# Tuning a two-helix minibinder against dihydroneopterin aldolase

A leucine on the target's surface, next to a glutamate, made the most distinctive landmark of this binding site. The target was dihydroneopterin aldolase from Synergistota, an enzyme of folate synthesis, and the design was a 90-residue minibinder. Every structure and binding effect described here came from prediction rather than measurement.

Target sequence: MLYTLVVEGMRFHAFHGSLEVERELGQVLDISINFSYRAEPGEEDLPEKTFPYQKAYEIVQSIVMNTKFRTAEALALAISRQLLKGCPTGEFVQTTIKRGQLYVPGVLDHVGVTVEVCREDLED

Starting binder: HNNLSEERKRELIKEWLELQKELQPIQKEYEKQFDKHTKYYNKNIGNVADSDTYKDLKKATEDFYKYSLPYFKEARSINKKQQAIVDELR

In silico complex, binder last:
Amino acid sequence: MLYTLVVEGMRFHAFHGSLEVERELGQVLDISINFSYRAEPGEEDLPEKTFPYQKAYEIVQSIVMNTKFRTAEALALAISRQLLKGCPTGEFVQTTIKRGQLYVPGVLDHVGVTVEVCREDLED
Amino acid sequence: HNNLSEERKRELIKEWLELQKELQPIQKEYEKQFDKHTKYYNKNIGNVADSDTYKDLKKATEDFYKYSLPYFKEARSINKKQQAIVDELR
């Protein structure tokens, strides 16, 4: 069976971006994941066969706060790769990063990027 | 399912609750500091062409970042102890 762990709205003040103000002053990034993992039939009620959201949060927090990418795409990819590496039964992850600062004159809620990574997309 | 006595189970639950009592004020303080910094950042980010505003916001951001690192470390340590208790109770 394929299950998806959903963790939405993880907020961090972090320093990713290509602009000096983004790298020195940071911004609030809103990060969500949909992490799909496999468990054997009959294991659905076994807590040890699930991927715990606490571990997912720790992986996300560690990358967001300990790295400094120039693009949200690179950050999302790094998070996605580490989530898959942290769970051998993980098959697919969708990571969405929404930006805190909007540099356009329009009226909109957010701008973000979504990255989708399969286990087959991992490099050694 | 475990072989623990009912008295031992109650002791473990009490320990878990004491850890929660330790965690809650730290987490609440972090949320307060996060919201305070976000409000200050939002108020000032539009004026960073002014060098004094830029300097003040950079200082505030560095202070918040330095504060946040030990918070995450301490909160994770408490959560790890709580998880060990949960695992023993299983």

That leucine, the target's Leu25, began surrounded by the binder's Tyr41, Val48, Tyr54, Leu57 and Lys58. The binder's first helix crossed the target's strands, while its second reached along to the target's Glu58 and Gln61. Each variant carried swaps in the binder and was compared with the reference, the best design up to that point.

## Phenylalanine in place of Arg90

As for Phe90, the binder was predicted to bind about as well as before. Both side chains rested against the target's Pro47, suggesting that this loop contact did not need a charge. The starting design remained the reference.

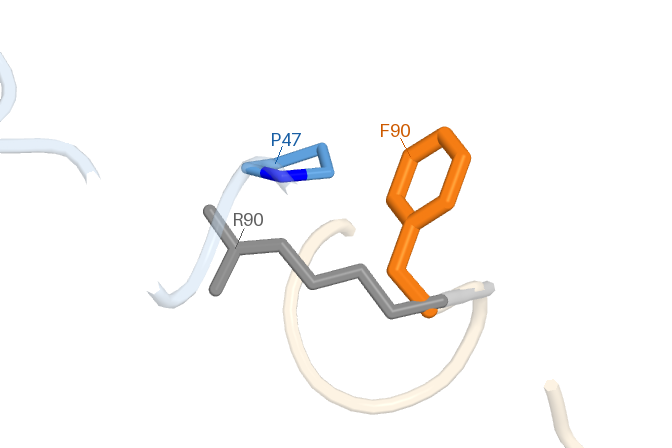
Phenylalanine in place of Arg90 by the target's Pro47, with the old binder laid onto the new pose, the old side chain gray, the new orange and target residues blue. Only one of the repeated predictions is pictured each time, with dashes for its possible hydrogen bonds; a bond that most other predictions lack is treated as absent in the text.

## Aspartate in place of Ser68, glycine in place of Arg76

For this pair, the model expected binding to fall, and it could not place the binder reliably. Ser68 had no regular partner, but Arg76 had formed a salt bridge with the target's Glu58 and a hydrogen bond to its Gln61. Glycine can make neither side-chain interaction, though the added aspartate may also have hurt. Neither swap was kept.

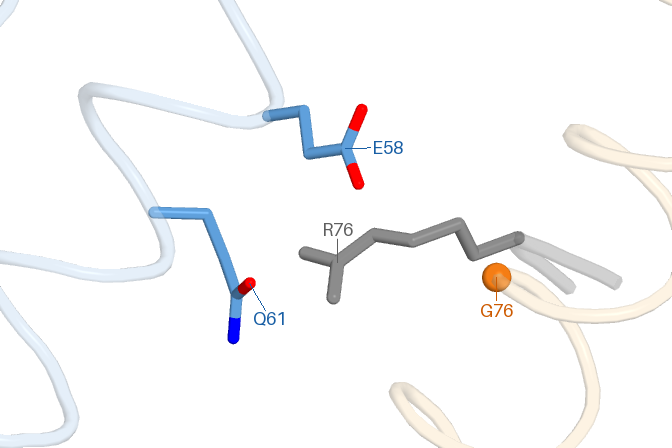
Glycine in place of Arg76, with the target's Glu58 and Gln61.

## Glycine in place of Lys21, methionine in place of Gln83, alanine in place of Glu88

When these swaps entered the reference, predicted binding improved. Gln83 had lacked a lasting contact, whereas methionine laid its flexible, nonpolar chain against the target's Pro52. The binder's Arg90 also reached the target's Glu48. Positions 21 and 88 stayed clear of the target, but no swap could be credited alone. All three were carried forward.

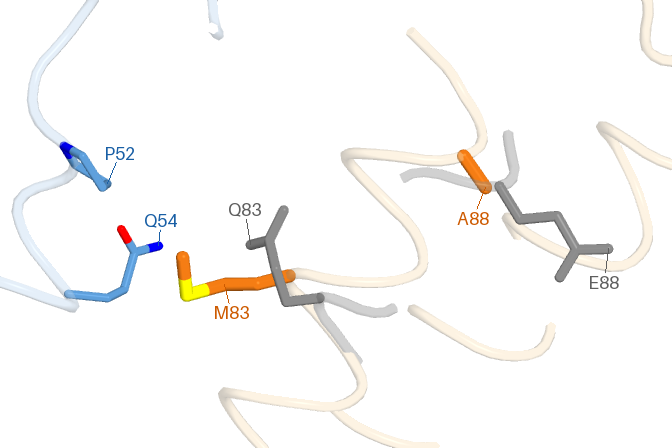
Methionine in place of Gln83 and alanine in place of Glu88, with the target's Pro52 and Gln54.

## Tryptophan in place of Asp35, glutamate in place of Tyr41, asparagine in place of Arg90

This variant showed far poorer predicted binding, with no dependable placement, and was dropped. Tyr41 had covered the target's His13, Leu25, Gly26 and Gln27 and hydrogen-bonded to the Gly26 backbone. Trading that ring for a negative charge was a plausible cause. Asp35 had only grazed the target's Arg11, and Arg90 had met its Glu48.

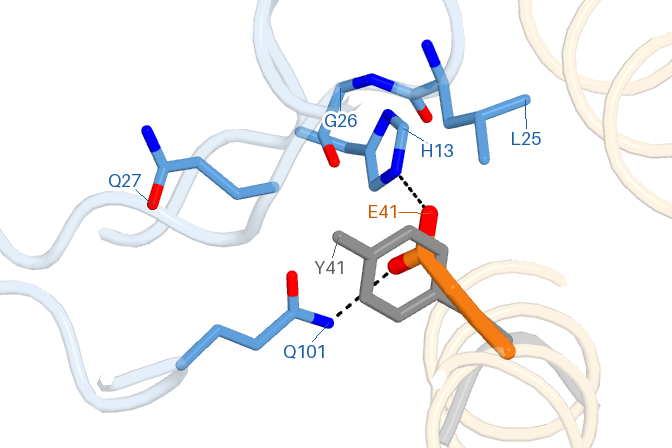
Glutamate in place of Tyr41, with the target's His13, Leu25, Gly26 and Gln27.

## Arginine in place of Tyr54, valine in place of Leu57, arginine in place of Lys80

Our calculations indicated that these swaps were roughly neutral toward complex formation. Arg54 lost the tyrosine's hydrogen bond to the target's Glu24 and only brushed its Leu25, which Val57 still touched. Arg80 gained a salt bridge with the target's Glu58. Gains and losses may have cancelled, and the reference stayed.

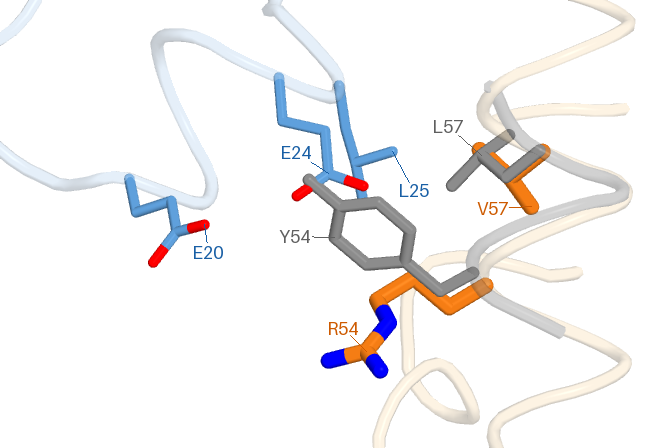
Arginine in place of Tyr54 and valine in place of Leu57, with the target's Glu24 and Leu25.

## Tryptophan in place of His37

Computed against the reference, Trp37 was negative for binding and was discarded. Like histidine, it lay against the target's His13, and it even added a hydrogen bond there. The contacts did not explain the loss.

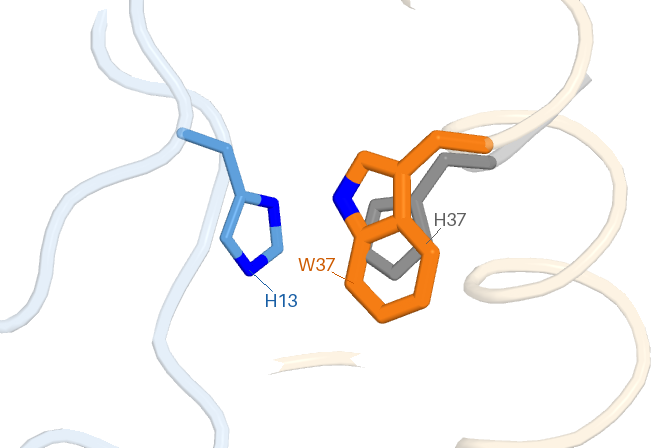
Tryptophan in place of His37, with the target's His13.

## Histidine in place of Tyr41

With His41, the binder ended up binding worse in the prediction, so tyrosine stayed. Histidine preserved the hydrogen bond to the target's Gly26 backbone and still met its His13 and Leu25, but no longer lay over Gly26 and Gln27. Contacts also shifted along the second helix. Tyrosine's larger ring evidently offered something beyond the hydrogen bond.

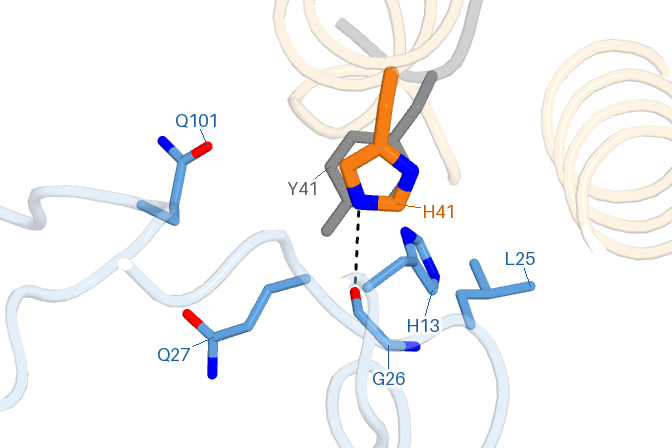
Histidine in place of Tyr41, with the target's His13, Leu25, Gly26 and Gln27.

## Leucine in place of Tyr65, methionine in place of Phe72, tryptophan in place of Met83

For these swaps, the model expected weaker binding. Leu65 kept the target's Phe15 but lost its Met65. Phe72 had sat against the target's Phe12 and Gln61, whereas methionine only skimmed Tyr57 and Gln61. Trp83 met the target's Gln54 instead of Pro52. The smaller side chains at 65 and 72 probably covered the surface less well, and none was retained.

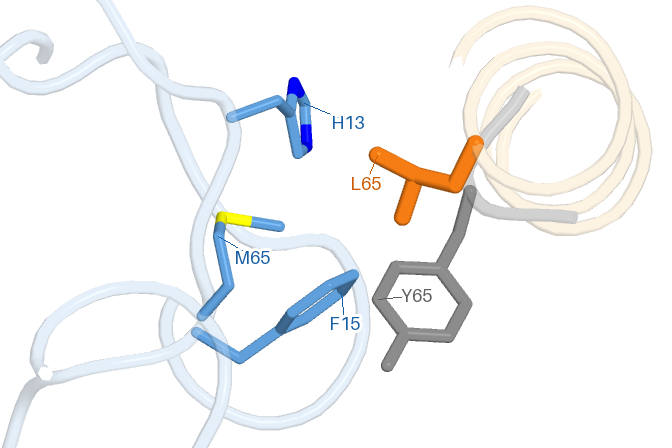
Leucine in place of Tyr65, with the target's His13, Phe15 and Met65.

## Aspartate in place of Tyr41, proline in place of Lys58, aspartate in place of Arg76

Once these swaps were introduced, predicted binding declined sharply, and no trustworthy arrangement emerged. They removed the binder's ring over the target's Gly26 and its salt bridges to the target's Glu24 and Glu58. Proline also disrupts helices, and Asp76 would have faced a like charge. Any of these could have been responsible, and all were rejected.

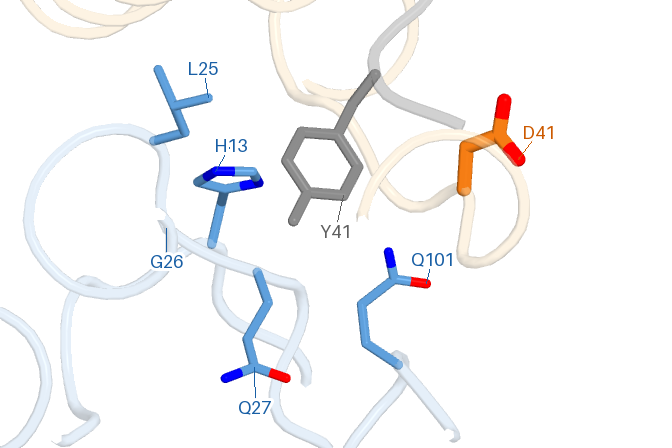
Aspartate in place of Tyr41, laid onto the earlier design's pose, with the target's His13, Leu25, Gly26 and Gln27.

## Arginine in place of Lys80

The Arg80 variant showed better predicted binding and became the reference. Lysine had found no consistent partner, but arginine formed a salt bridge with the target's Glu58, although the binder's Met83 slipped off the target's Pro52. Arginine's longer reach and broad charged tip probably made the difference. In hindsight, the earlier swaps at 54 and 57 had likely offset this benefit.

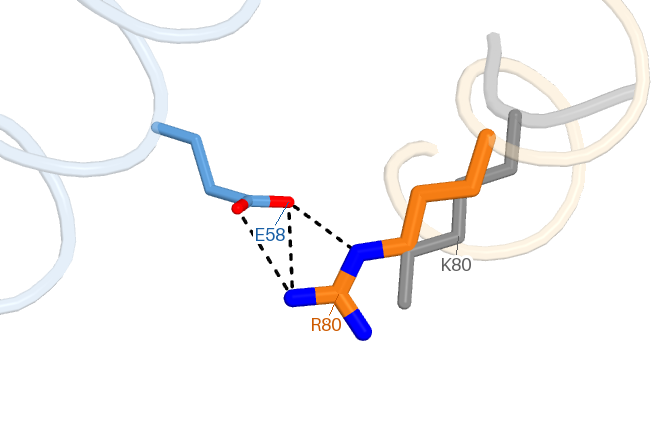
Arginine in place of Lys80, with the target's Glu58.

## Lysine in place of Thr61, lysine in place of Arg76

Our calculations indicated that this pair strongly disfavored complex formation. Thr61 had touched the target's Phe15, and Lys61 added its His13, Leu25 and a hydrogen bond to the Glu24 backbone. However, the binder's Tyr41 lost its hold on the target's Gly26 and Gln27, perhaps through crowding. Lys76 gave up the bridge to the target's Glu58 and scarcely reached its Gln61, so keeping the charge had not kept the contacts. Both swaps were dropped.

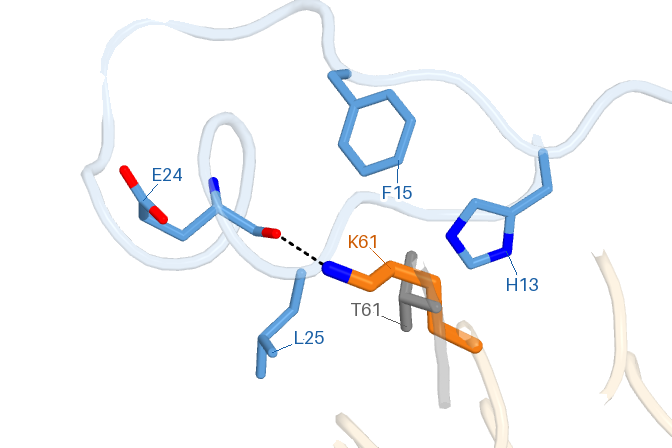
Lysine in place of Thr61, with the target's His13, Phe15, Glu24 and Leu25.

## Valine in place of Asn79, glutamate in place of Val86

Set against the reference, this pair was computed to be positive for binding, and both swaps were carried forward. Val79 met the target's Gln54, as asparagine had, and the binder's Met83 regained the target's Pro52. Position 86 had no stable contact either way. A nonpolar neighbor may have helped seat Met83, but the swaps were never separated.

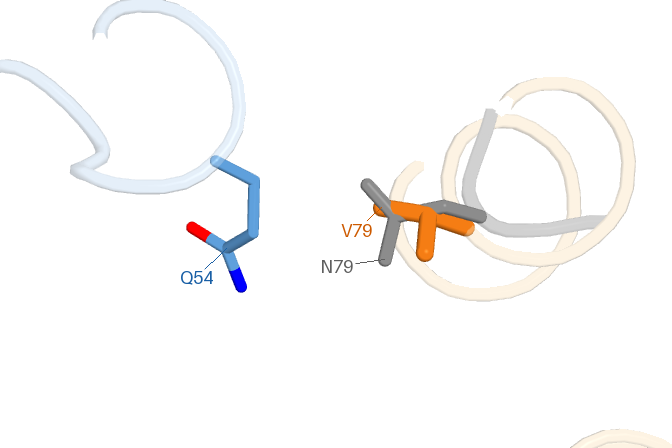
Valine in place of Asn79, with the target's Gln54.

## Glutamate in place of Asp35, alanine in place of Val48, leucine in place of Phe72

As for this trio, the binder was predicted to bind far worse, leaving the reference unchanged. Glu35 gained a salt bridge with the target's Arg11. Ala48, however, hardly reached the target's Leu25, and Leu72 left the target's Phe12 and Gln61 for its Met65. The lost nonpolar contact apparently outweighed the new charge pair.

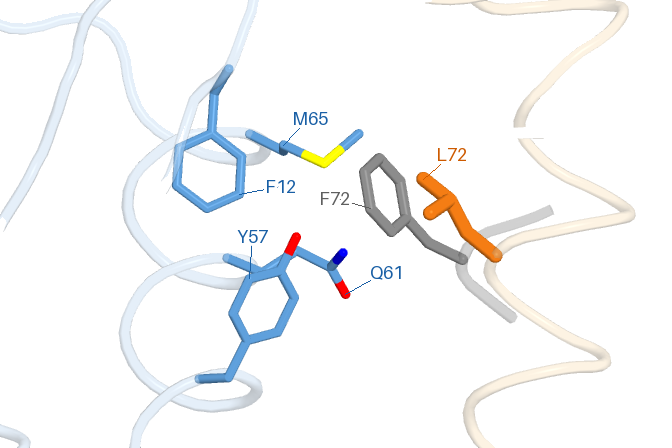
Leucine in place of Phe72, with the target's Phe12, Gln61 and Met65.

## Serine in place of His1, aspartate in place of Asn42, phenylalanine in place of Arg90

For these swaps, the model expected binding to hold, and they were not adopted. Position 1 stayed away from the target, and Asp42 lost only a faint contact with the target's Gln101. Phe90 kept the target's Pro47 while releasing its Glu48. These contacts seemed to matter little.

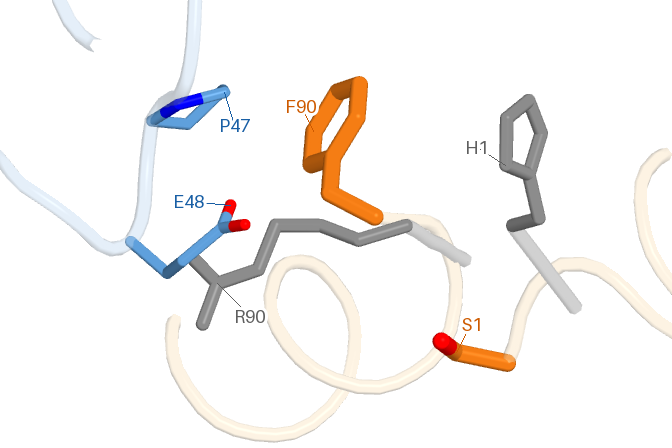
Phenylalanine in place of Arg90 and serine in place of His1, with the target's Pro47 and Glu48.

## Proline in place of Val48

When Pro48 entered the reference, predicted binding dropped steeply, so valine stayed. Valine had pressed against the target's Leu25 from the loop between the helices, and proline lost that contact. The binder's Leu57 and Thr61 met the leucine instead, without making up the loss. Proline's rigid backbone may also have reshaped the loop.

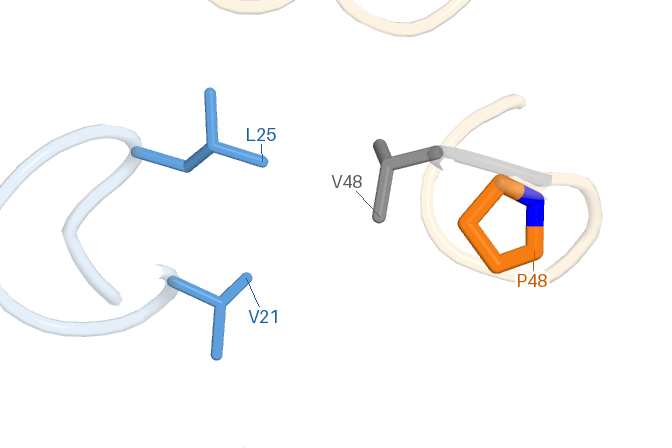
Proline in place of Val48, with the target's Val21 and Leu25.

## Serine in place of Tyr41, glutamine in place of Arg90

This variant showed poorer predicted binding and was set aside. Serine retained only a glancing contact with the target's His13 and lost the hydrogen bond to its Gly26. Gln90 kept the target's Pro47 but not its Glu48. Since position 90 had tolerated change before, the missing ring was the likelier cause.

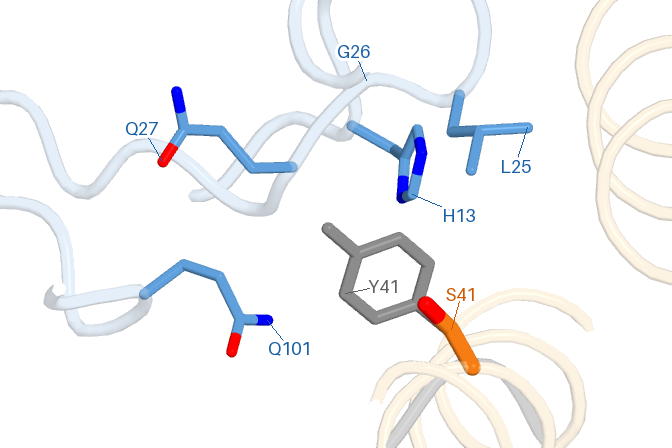
Serine in place of Tyr41, with the target's His13, Leu25, Gly26 and Gln27.

## Asparagine in place of Ile45, glutamate in place of Lys58, leucine in place of Phe72

Our calculations indicated that these swaps heavily disfavored complex formation, leaving the binder's position uncertain. The binder's new Glu58 would have faced the target's Glu24, turning attraction into repulsion. Ile45 had leaned on the target's Gln101, and Phe72 on its Phe12 and Gln61, so the blame could not be assigned. None was kept.

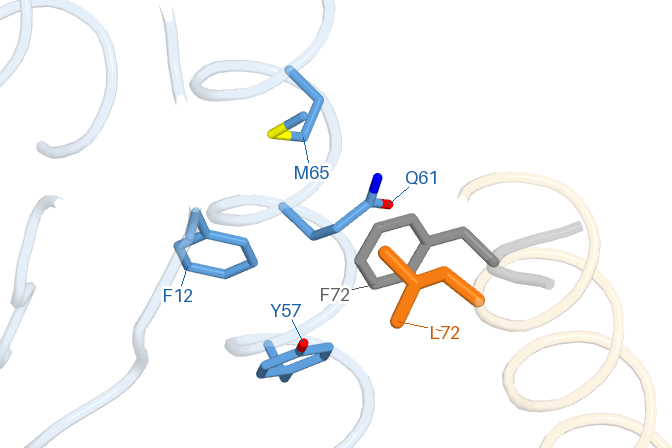
Leucine in place of Phe72, laid onto the earlier design's pose, with the target's Phe12, Gln61 and Met65.

## Leucine in place of Val48, phenylalanine in place of Tyr54, isoleucine in place of Met83

Compared with the reference, this set was computed to be strongly negative for binding, with no reliable pose, and was rejected. Phe54 lacked the hydroxyl for bonding to the target's Glu24, and Leu48 added bulk beside its Leu25. Ile83 replaced a flexible chain that had spanned the target's Pro52 and Gln54. Even conservative swaps, taken together, could apparently spoil the fit.

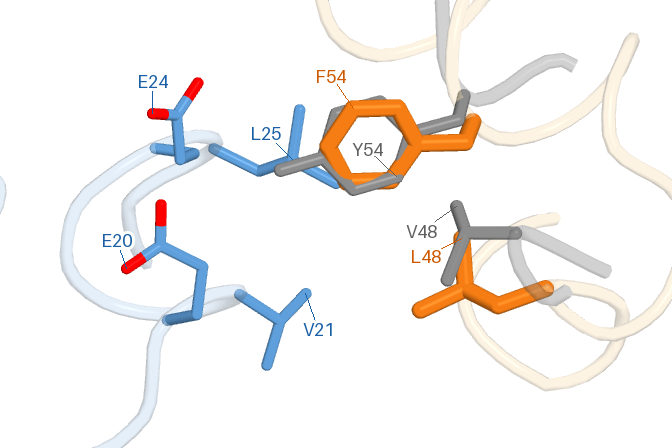
Phenylalanine in place of Tyr54 and leucine in place of Val48, with the target's Glu24 and Leu25.

## Leucine in place of Phe34, phenylalanine in place of Val48, lysine in place of Arg90

With these swaps, the binder ended up far worse in predicted binding and could not be placed with confidence. Phe34 had covered the target's Arg11, Phe12 and Val28, a patch leucine might not fill. Phe48 may have been too large beside the target's Leu25, while Lys90 altered a seemingly tolerant position. The reference stood.

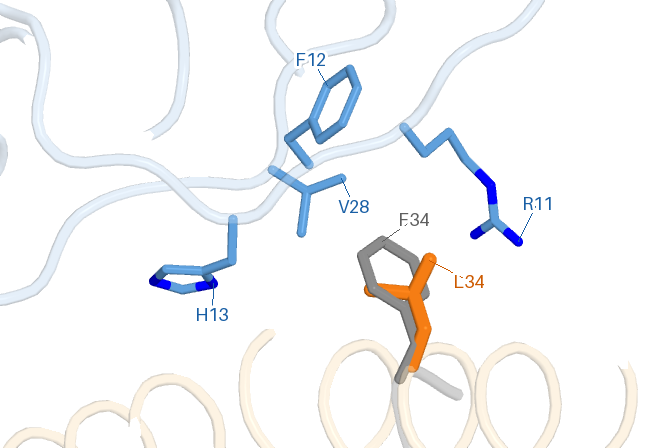
Leucine in place of Phe34, with the target's Arg11, Phe12 and Val28.

## The final design

The best design overall carried Gly21, Val79, Arg80, Met83, Glu86 and Ala88. It was predicted to bind far better than the start, with a confidently modelled interface.

Final binder: HNNLSEERKRELIKEWLELQGELQPIQKEYEKQFDKHTKYYNKNIGNVADSDTYKDLKKATEDFYKYSLPYFKEARSIVRKQMAIEDALR

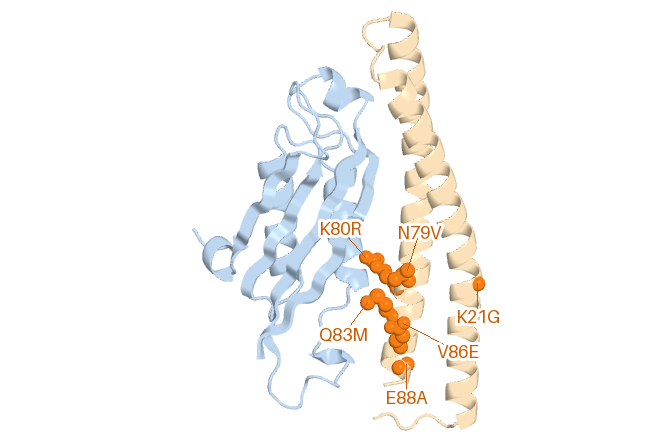
The final complex, with the target pale blue, the binder pale orange and side chains that differ from the start as orange spheres.

## What this target wanted from a binder

Around the target's Leu25, the predictions favored tyrosine at binder position 41, with its broad ring and hydrogen bond to the target's Gly26, and compact valine at 48. Single swaps supported both, as they did histidine over tryptophan at 37.

The target's acidic residues called for suitable partners: Tyr54 and Lys58 for its Glu24, and Arg76 and Arg80 for its Glu58. Aromatic rings at binder positions 34, 65 and 72 covered the target's Phe12 and Phe15, while Val79 and Met83 extended the interface to its Gln54 and Pro52. Of these, only Arg80 was tested alone, so the other preferences were less certain. Position 90 appeared tolerant.

The predictions argued against shrinking the aromatic side chains, replacing Val48, or putting acidic residues opposite the target's glutamates. They also gave little reason to chase a new hydrogen bond or salt bridge at the cost of contacts that already fitted.